# Reading a Nanobody Interface on a DUF6723 Family Protein

## The covered surface

The target is a DUF6723 family protein from an unclassified Caballeronia. The binder, a nanobody, covers a patch where strands meet loops. The strands offer mostly small or greasy side chains, while the loops add charged residues, a proline and exposed backbone. A good partner must therefore satisfy both greasy and polar neighbors.

Nothing here is measured in a laboratory: the structures are computed, and each effect is called from how a structure prediction model rates the interface.

Target sequence: MRRAKLKYLGSEMTAPASTQLCADDYAVYASYIVRFTGAYLGSLTVVRKTDGHVLYPFEGSSDIGPFPEKEAAVAAALELATKLVAGDIQCPEY

Starting binder sequence: EVQLVESGGGLVQPGGSLRLSCAASDYLDNLLKIGWYRQAPGKGREFVAAIVRGVLTVYADSVKGRFTISRDNSKNTVYLQMNSLRAEDTAVYYCAAQLRSSSNYLYWGQGTQVTVSS

Modelled complex:
């Protein structure tokens, strides 16, 4: 098994100081899952569209929930997405 | 470990269509992500489209509305239908996949050339 990481190679030859990610560079899919107990978990996927990097789920990520109501599960997933996107904009994972 | 084999590249006129295939050596449902990147001469690899967690489709803004990614689980194959092709779509197209395991590692295919030219 071979380890390889995708490296940014920059087609402009330099990383201009004004190059900045924004919220529109992310795809967020938030929903819920119903457990057999009737409780709800948040379901979340976050992908950075500029390079296809999956921000969520990630290694060691915990369940979102459980919640007694599906609306709470979705709201928690969206809140987590907002935090993940804001953090990635500030310091992108590569 | 997963092996990826692309096919379907070729020469096509502007406005034309082409369908790329990527056969995976593992079940598609074992993959966190499988999709397409492209690299034009002298440029870095650019994200095109992916299926994430088996069902969610994600597209780069530059191809949204023109390209469609789809899957056939019975053949462990992912397709990229490319419509309304433009000269700027000329590139080597690479299939890439990420396992659901704890790694951000991407497995890459060998690439297939797409050339859009009159």
């Amino acid at each position: 098994m071979r380890r390889a990481k995708l490296k940014y190679l920059g087609s402009e030859m330099t990383a201009p100081a004004s190059t900045q990610l924004c919220a529109d560079d992310y795809a967020v899919y938030a929903s819920y899952i119903v457990r057999f107990t009737g409780a709800y978990l948040g379901s979340l996927t976050v992908v950075r569209k500029t390079d296809g990097h999956v921000l969520y789920p990630f290694e060691g990520s915990s369940d979102i929930g459980p919640f007694p109501e599906k609306e709470a599960a979705v709201a928690a997933a969206l809140e987590l997405a907002t935090k993940l996107v804001a953090g990635d904009i500030q310091c992108p994972e590569y | 470990e997963v092996q990826l084999v692309e096919s379907g590249g070729g020469l096509v006129q502007p406005g034309g269509s082409l369908r790329l295939s990527c056969a995976a050596s593992d079940y598609l449902d074992n993959l966190l992500k499988i999709g397409w990147y492209r690299q034009a001469p002298g440029k870095g690899r650019e994200f095109v489209a992916a299926i994430v967690r088996g069902v969610l489709t994600v597209y780069a803004d530059s191809v949204k509305g023109r390209f469609t990614i789809s899957r056939d689980n019975s053949k462990n194959t992912v397709y990229l239908q490319m419509n309304s092709l433009r000269a700027e779509d000329t590139a080597v197209y690479y299939c890439a996949a990420q396992l659901r395991s704890s790694s951000n590692y991407l497995y890459w295919g060998q690439g297939t050339q797409v050339t859009v030219s009159s």

Residues are numbered sequentially along each chain, not by an antibody scheme.

In the starting design, binder Leu32 (CDR1) sits against target Val54 and Pro57, and binder Lys33 hydrogen-bonds to the backbone of target Gly52. In CDR2, binder Arg53 hydrogen-bonds to target Thr45 and to the backbone of target Leu44. From the framework, binder Asp61 forms a salt bridge with target Lys49. CDR3 reaches toward target Glu59 and the target's N-terminal segment. This design is the first current lead.

## CDR2 and CDR1 over the strands

Trial 1 makes two changes in CDR2, L56I and V58P. The double variant is annotated, by prediction, as affinity-preserving, and the starting design stays the current lead. Ile56 keeps Leu56's contacts with target Tyr29 and Thr45. Pro58 keeps target Tyr29 and Val47 but gives up Lys49, and the backbone hydrogen bond from binder Thr57 to target Tyr29 disappears. The likely reason for parity is that both replacements are still hydrophobic, so most of the greasy contact survives.

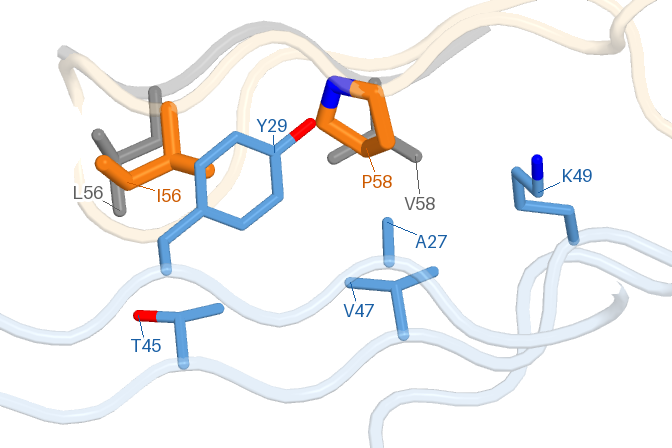
Close-up of L56I and V58P, with the old side chains in gray, the new ones in orange and target residues Ala27, Tyr29, Thr45, Val47 and Lys49 in blue. Dashes in these pictures mark polar contacts in a single prediction; the discussion ignores those that don't recur across predictions.

Trial 2 pairs K33D in CDR1 with R53S in CDR2. The double mutant is predicted to bind the target far less avidly than the current lead, so it is dropped. Lys33 and Arg53 both supply hydrogen bonds in the lead, and the model places neither replacement reliably. One plausible factor is charge: two positive side chains are lost and a negative one arrives close to target Asp51. The trial cannot say which change matters more.

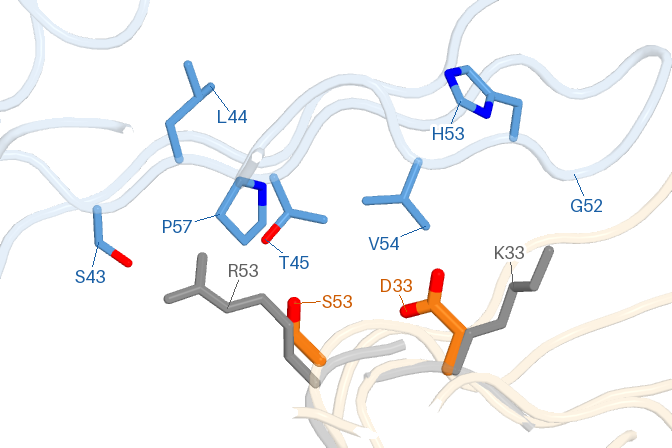
Close-up of K33D and R53S, the variant laid onto the earlier design's pose, with target residues Leu44, Thr45, Gly52, Val54 and Pro57 among those drawn.

Trial 3 joins L32P in CDR1 to Y105N in CDR3. Following these changes, binding to the target is predicted to be reduced, and the current lead stands. Leu32 touches target Val54 and Pro57, while Tyr105 lies against target Arg2, Arg3 and Ala4. Neither new side chain has a dependable position in the model. Both are smaller than the originals, which probably costs contact area, but the two effects cannot be separated here.

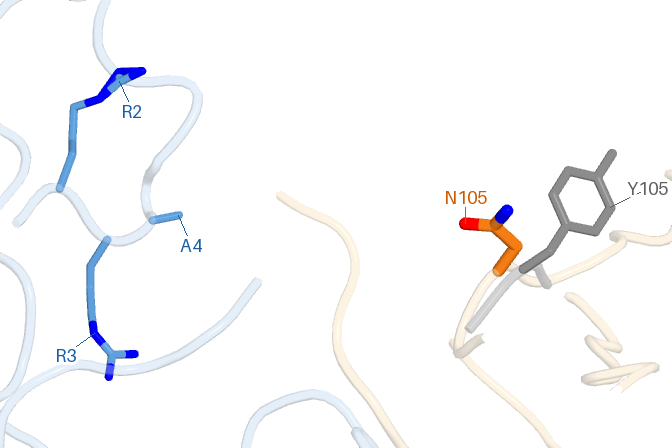
Close-up of Y105N, with target residues Arg2, Arg3 and Ala4 drawn.

## CDR3 beside the target's loops

Trial 4 makes two CDR3 changes, Q98Y and S102I. Following them, the complex with the target is predicted to be far less stable, and the lead is unchanged. Gln98 only grazes target Val54, whereas Ser102 rests against target Glu59. The model is unsure where either replacement goes. Swapping a small polar serine for greasy isoleucine beside an acidic residue may be part of the problem, though Q98Y could equally be responsible.

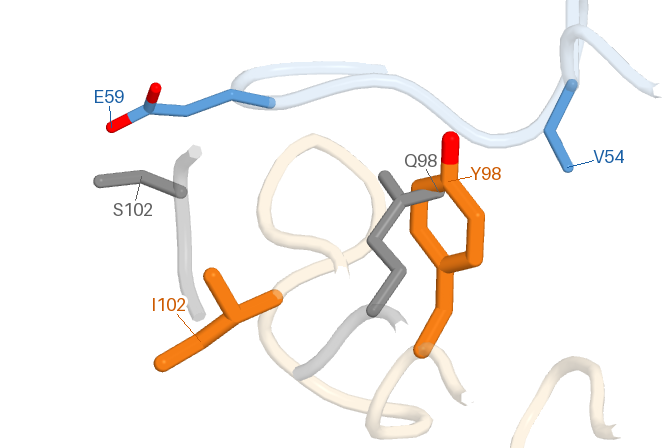
Close-up of Q98Y and S102I, with target residues Val54 and Glu59 drawn.

Trial 5 tests L106Y, near the end of CDR3. The grip of this variant on the target is predicted to loosen, so Leu106 stays. Leu106 sits against target Leu6. Tyr106 spreads itself thinly, with only light touches on target Lys5, Leu6, Lys7 and His53, and binder Val58 loses target Lys49. Leucine's compact, greasy shape probably suits target Leu6 better than a larger ring carrying a polar group.

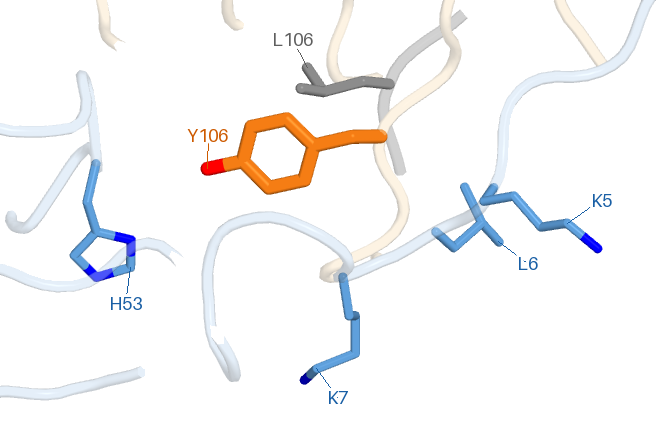
Close-up of L106Y, with target residues Lys5, Leu6, Lys7 and His53 drawn.

Trial 6 tests S103F, also in CDR3. For this variant the prediction is a gain in affinity, and it becomes the current lead. Ser103 has no steady partner on the target, while Phe103 meets target Pro57, Phe58 and Glu59. Elsewhere, binder Val58 trades target Tyr29 for target Ala27. The gain probably comes from a large aromatic side chain finding greasy neighbors where serine finds none.

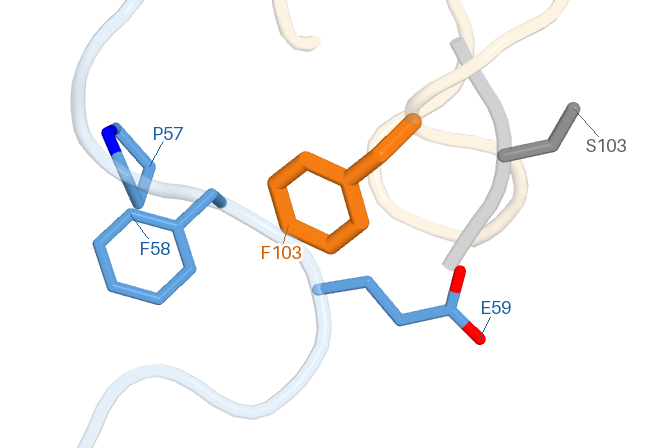
Close-up of S103F, the old binder laid onto the new pose, with target residues Pro57, Phe58 and Glu59 drawn.

Trial 7 changes two CDR3 residues of that lead, F103G and Y107S. The double variant is annotated, by prediction, as affinity-lowering, and the lead keeps both original residues. Gly103 has no side chain and merely brushes target Glu59, so the contacts with target Pro57 and Phe58 go. Residue 107 has no steady target contact before or after. The lost aromatic contact is a likely cause, but Y107S is not excluded, and the whole pose moves as well.

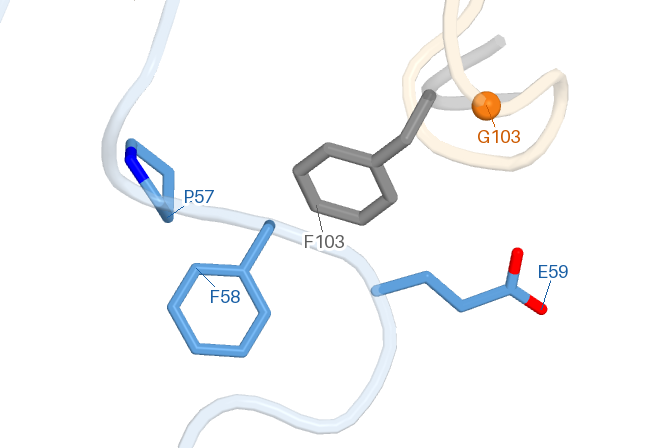
Close-up of F103G, with target residues Pro57, Phe58 and Glu59 drawn.

## CDR2 and CDR1 revisited

Trial 8 makes one CDR2 change, T57P. This mutant is predicted to bind the target far less avidly than the current lead, which is retained. Thr57's backbone hydrogen bond to target Tyr29 is lost, the pose shifts, and binder Arg53 loses its hydrogen bonds to target Thr45 and the Leu44 backbone. Binder Val55 gains target Tyr29 and Thr45, apparently without compensating. Trial 1 also loses the Thr57 bond yet holds level, so the loss of Arg53's polar contacts may weigh more.

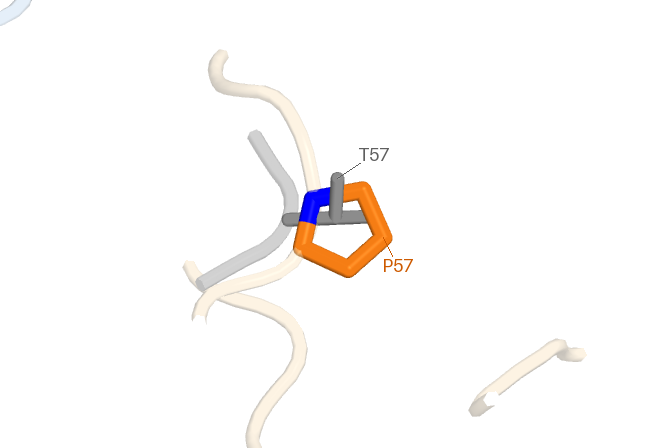
Close-up of T57P, where no target residue is close enough to be drawn.

Trial 9 turns to CDR1 with L32W. Following this change, binding to the target is predicted to be strongly reduced, and Leu32 remains. Trp32 keeps target Pro57 but loses target Val54. Nearby, binder Val52 gives up target Thr45, and binder Val58 swaps target Ala27 and Lys49 for target Tyr29. Tryptophan is greasy too, so its size is the likelier difficulty.

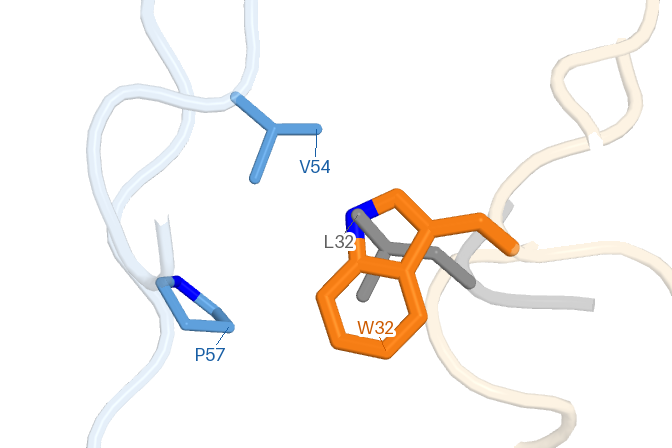
Close-up of L32W, with target residues Val54 and Pro57 drawn.

## The three loops together

Trial 10 tests Y105R in CDR3. Following this change, the complex with the target is predicted to be about equally stable, so the lead is not replaced. In this lead Tyr105 lies against target Leu6, and Arg105 finds no steady partner. The pose shifts and binder Phe47 gains target Lys49, which may offset the loss.

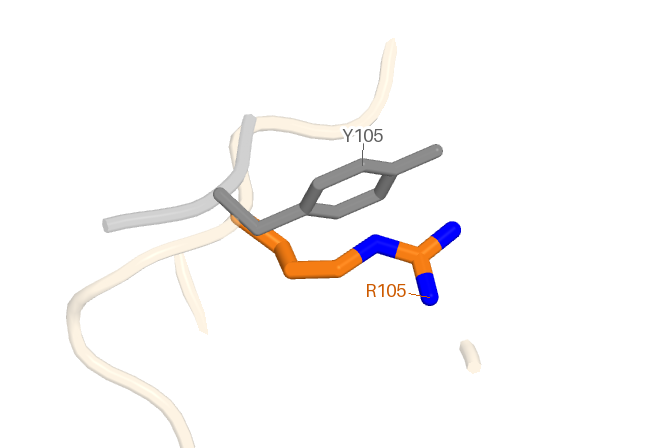
Close-up of Y105R, the old binder laid onto the new pose, where no target residue is close enough to be drawn.

Trial 11 combines two CDR2 changes, R53N and T57P. The grip of this double variant on the target is predicted to tighten, and it becomes the current lead. Asn53 keeps the hydrogen bond to target Thr45 and the contacts with target Thr45 and Pro57, giving up only the bond to the Leu44 backbone. Pro57 of the binder has no steady target contact. With a shifted pose, binder Phe47 gains target Lys49, Val55 gains target Tyr29 and Leu56 gains target Ala27. Since T57P alone is predicted to be harmful, the benefit depends on R53N or on the pairing; R53N is never tried alone. Asparagine, smaller but still polar, may fit the shifted pose better.

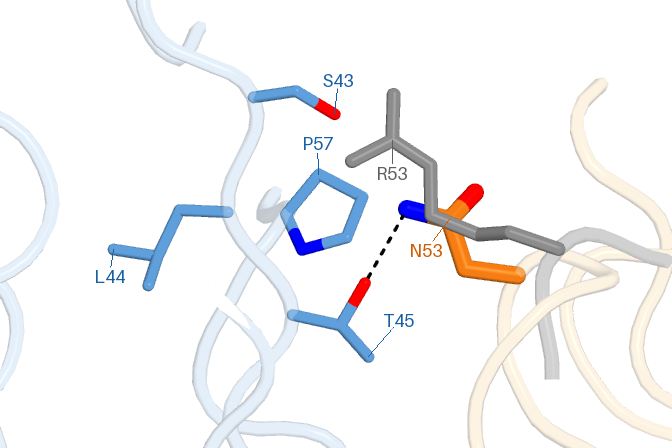
Close-up of R53N, with target residues Ser43, Leu44, Thr45 and Pro57 drawn.

Trial 12 returns to CDR3 with Y105H. For this variant the prediction is affinity parity, and the lead stays as it is. Tyr105 now only skims target Leu9, and His105 has no steady contact. With so little to lose, the near-tie is unsurprising.

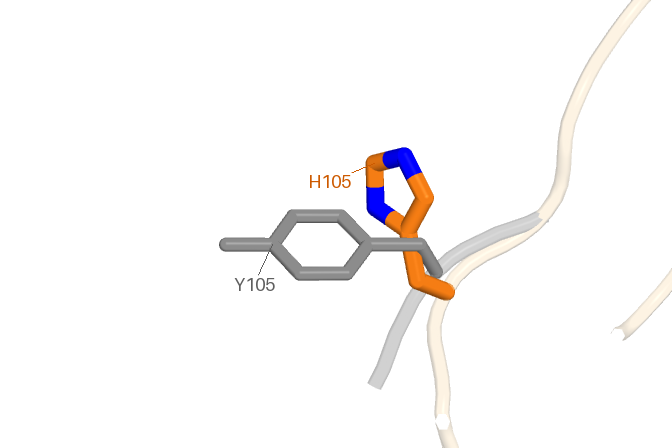
Close-up of Y105H, the old binder laid onto the new pose, where no target residue is close enough to be drawn.

Trial 13 tests L32Y in CDR1. The variant is annotated, by prediction, as strongly affinity-lowering, and Leu32 is kept. Locally this looks puzzling: Tyr32 holds on to target Val54 and Pro57 and adds a hydrogen bond to target Thr45. But the pose shifts, binder Lys33 and Val52 both lose target Val54, and binder Asn53 loses its packing against target Thr45. The added bulk probably disturbs these neighbors.

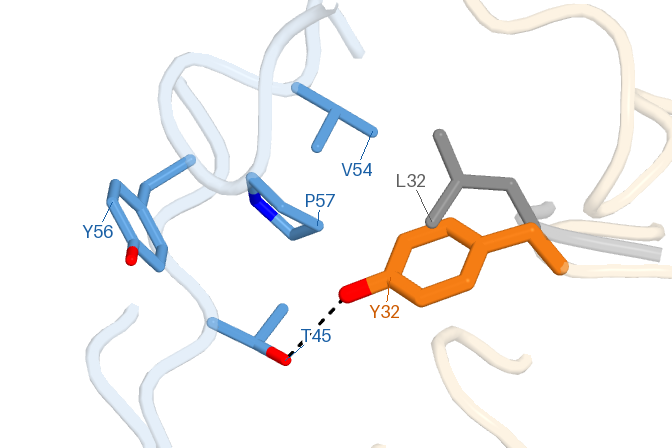
Close-up of L32Y, with target residues Thr45, Val54, Tyr56 and Pro57 drawn.

Trial 14 tests F103S in CDR3. This mutant is predicted to bind the target about as avidly as the current lead, which carries on unchanged. Phe103 meets target Phe58 and Glu59, while Ser103 just grazes Glu59. The contacts alone would suggest a loss, so they do not explain the result. Phe103 may simply matter less in this pose than in the one where it first appears.

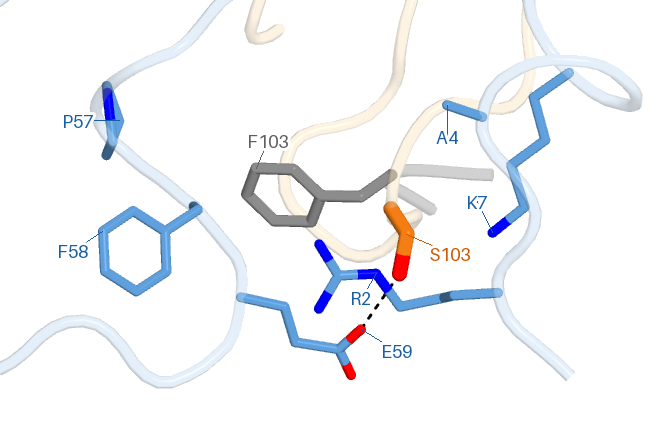
Close-up of F103S, with target residues Pro57, Phe58 and Glu59 among those drawn.

Trial 15 makes two CDR3 changes, L99R and Y105R. Following them, binding to the target is predicted to be essentially unaltered, and the lead stays. Residue 99 has no steady target contact in either form, and Tyr105 gives up only its faint touch on target Leu9. Both side chains probably lie too far out to matter much.

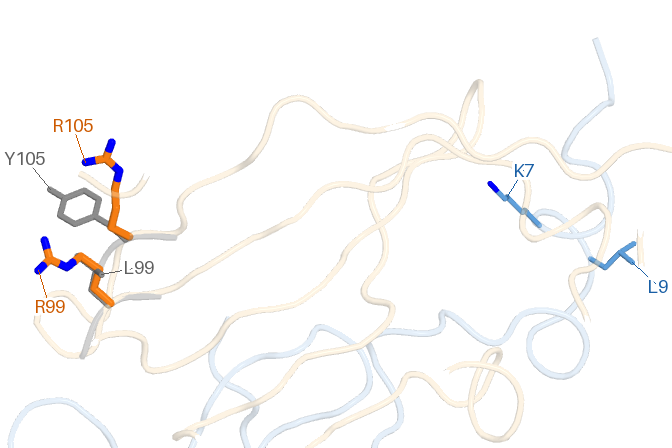
Close-up of L99R and Y105R, with target residues Lys7 and Leu9 drawn.

Trial 16 tests L32R in CDR1. Following this change, the complex with the target is predicted to be less stable, and the lead again keeps Leu32. Arg32 still reaches target Val54 but loses target Pro57, and the pose shifts. A long, charged side chain is probably a poor match for this greasy pair.

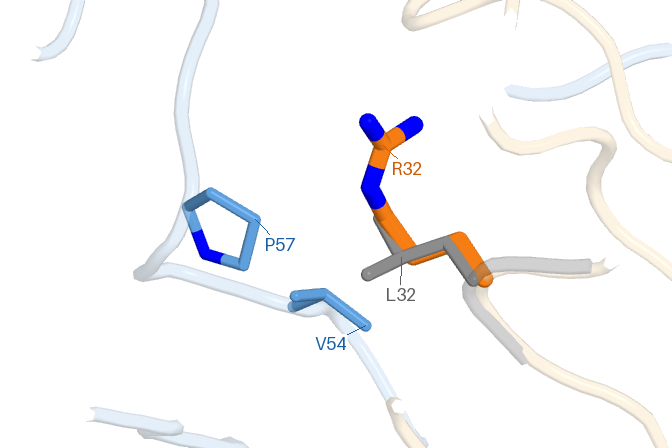
Close-up of L32R, with target residues Val54 and Pro57 drawn.

Trial 17 tests Y107L in CDR3. The grip of this variant is predicted neither to tighten nor to loosen, so the lead does not change. Residue 107 has no steady target contact in either form. The pose shifts, with binder Phe103 gaining target Pro57 and binder Phe47 losing target Lys49, an exchange that may roughly balance.

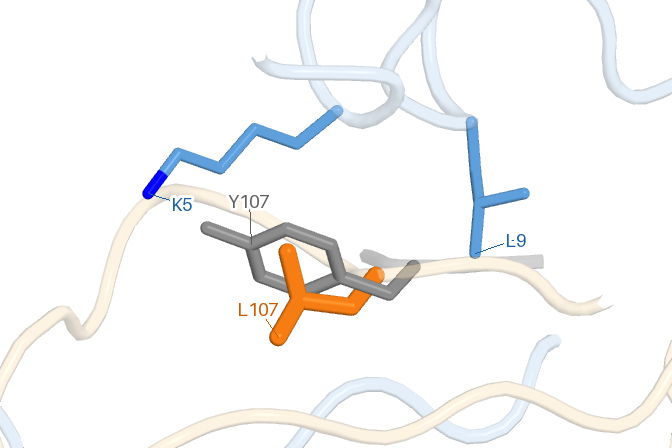
Close-up of Y107L, with target residues Lys5 and Leu9 drawn.

The overall best is therefore the lead set in trial 11. It carries S103F, R53N and T57P, and is predicted to bind far better than the starting design, although the model is only moderately confident in the interface.

Final binder sequence: EVQLVESGGGLVQPGGSLRLSCAASDYLDNLLKIGWYRQAPGKGREFVAAIVNGVLPVYADSVKGRFTISRDNSKNTVYLQMNSLRAEDTAVYYCAAQLRSSFNYLYWGQGTQVTVSS

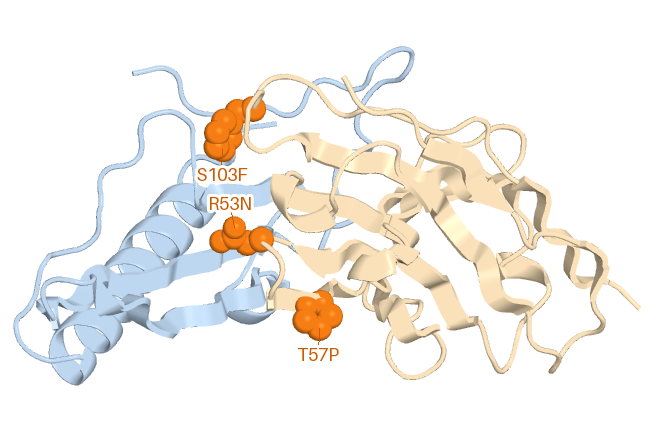
The whole final complex, with the target in pale blue, the binder in pale orange and the side chains that differ from the start as orange spheres.

## What this target wants from a binder

The predictions favor a compact, greasy side chain at binder position 32, against target Val54 and Pro57. Leucine outranks tryptophan, tyrosine and arginine there, and proline also fares poorly, though only alongside Y105N. Retaining a contact is not enough if the replacement disturbs its neighbors.

Position 53 calls for a polar side chain that can hydrogen-bond to target Thr45. Asparagine does this in the best design, but its benefit is seen only together with Pro57, a proline predicted to be harmful beside Arg53. These two positions are best chosen as a pair. Lys33, bonded to the target's Gly52 backbone, is worth keeping; its replacement by aspartate is tested only alongside R53S, so that warning is tentative.

At positions 56 and 58, hydrophobic side chains serve the strand surface, and modest swaps appear tolerable. In CDR3, leucine is favored over tyrosine at 106. An aromatic residue at 103 helps when first introduced, yet serine does about as well in the final setting. Positions 105 and 107 tolerate single changes, which makes them candidates for adjusting other properties.

Finally, the framework deserves attention. Binder Asp61 pairs with target Lys49 but also lies near the like-charged target Asp25, and binder Lys64 sits close to Lys49. No trial tests these positions, so they remain open questions. What to avoid is clearer: bulk or charge at 32, and judging a change by its own contacts alone.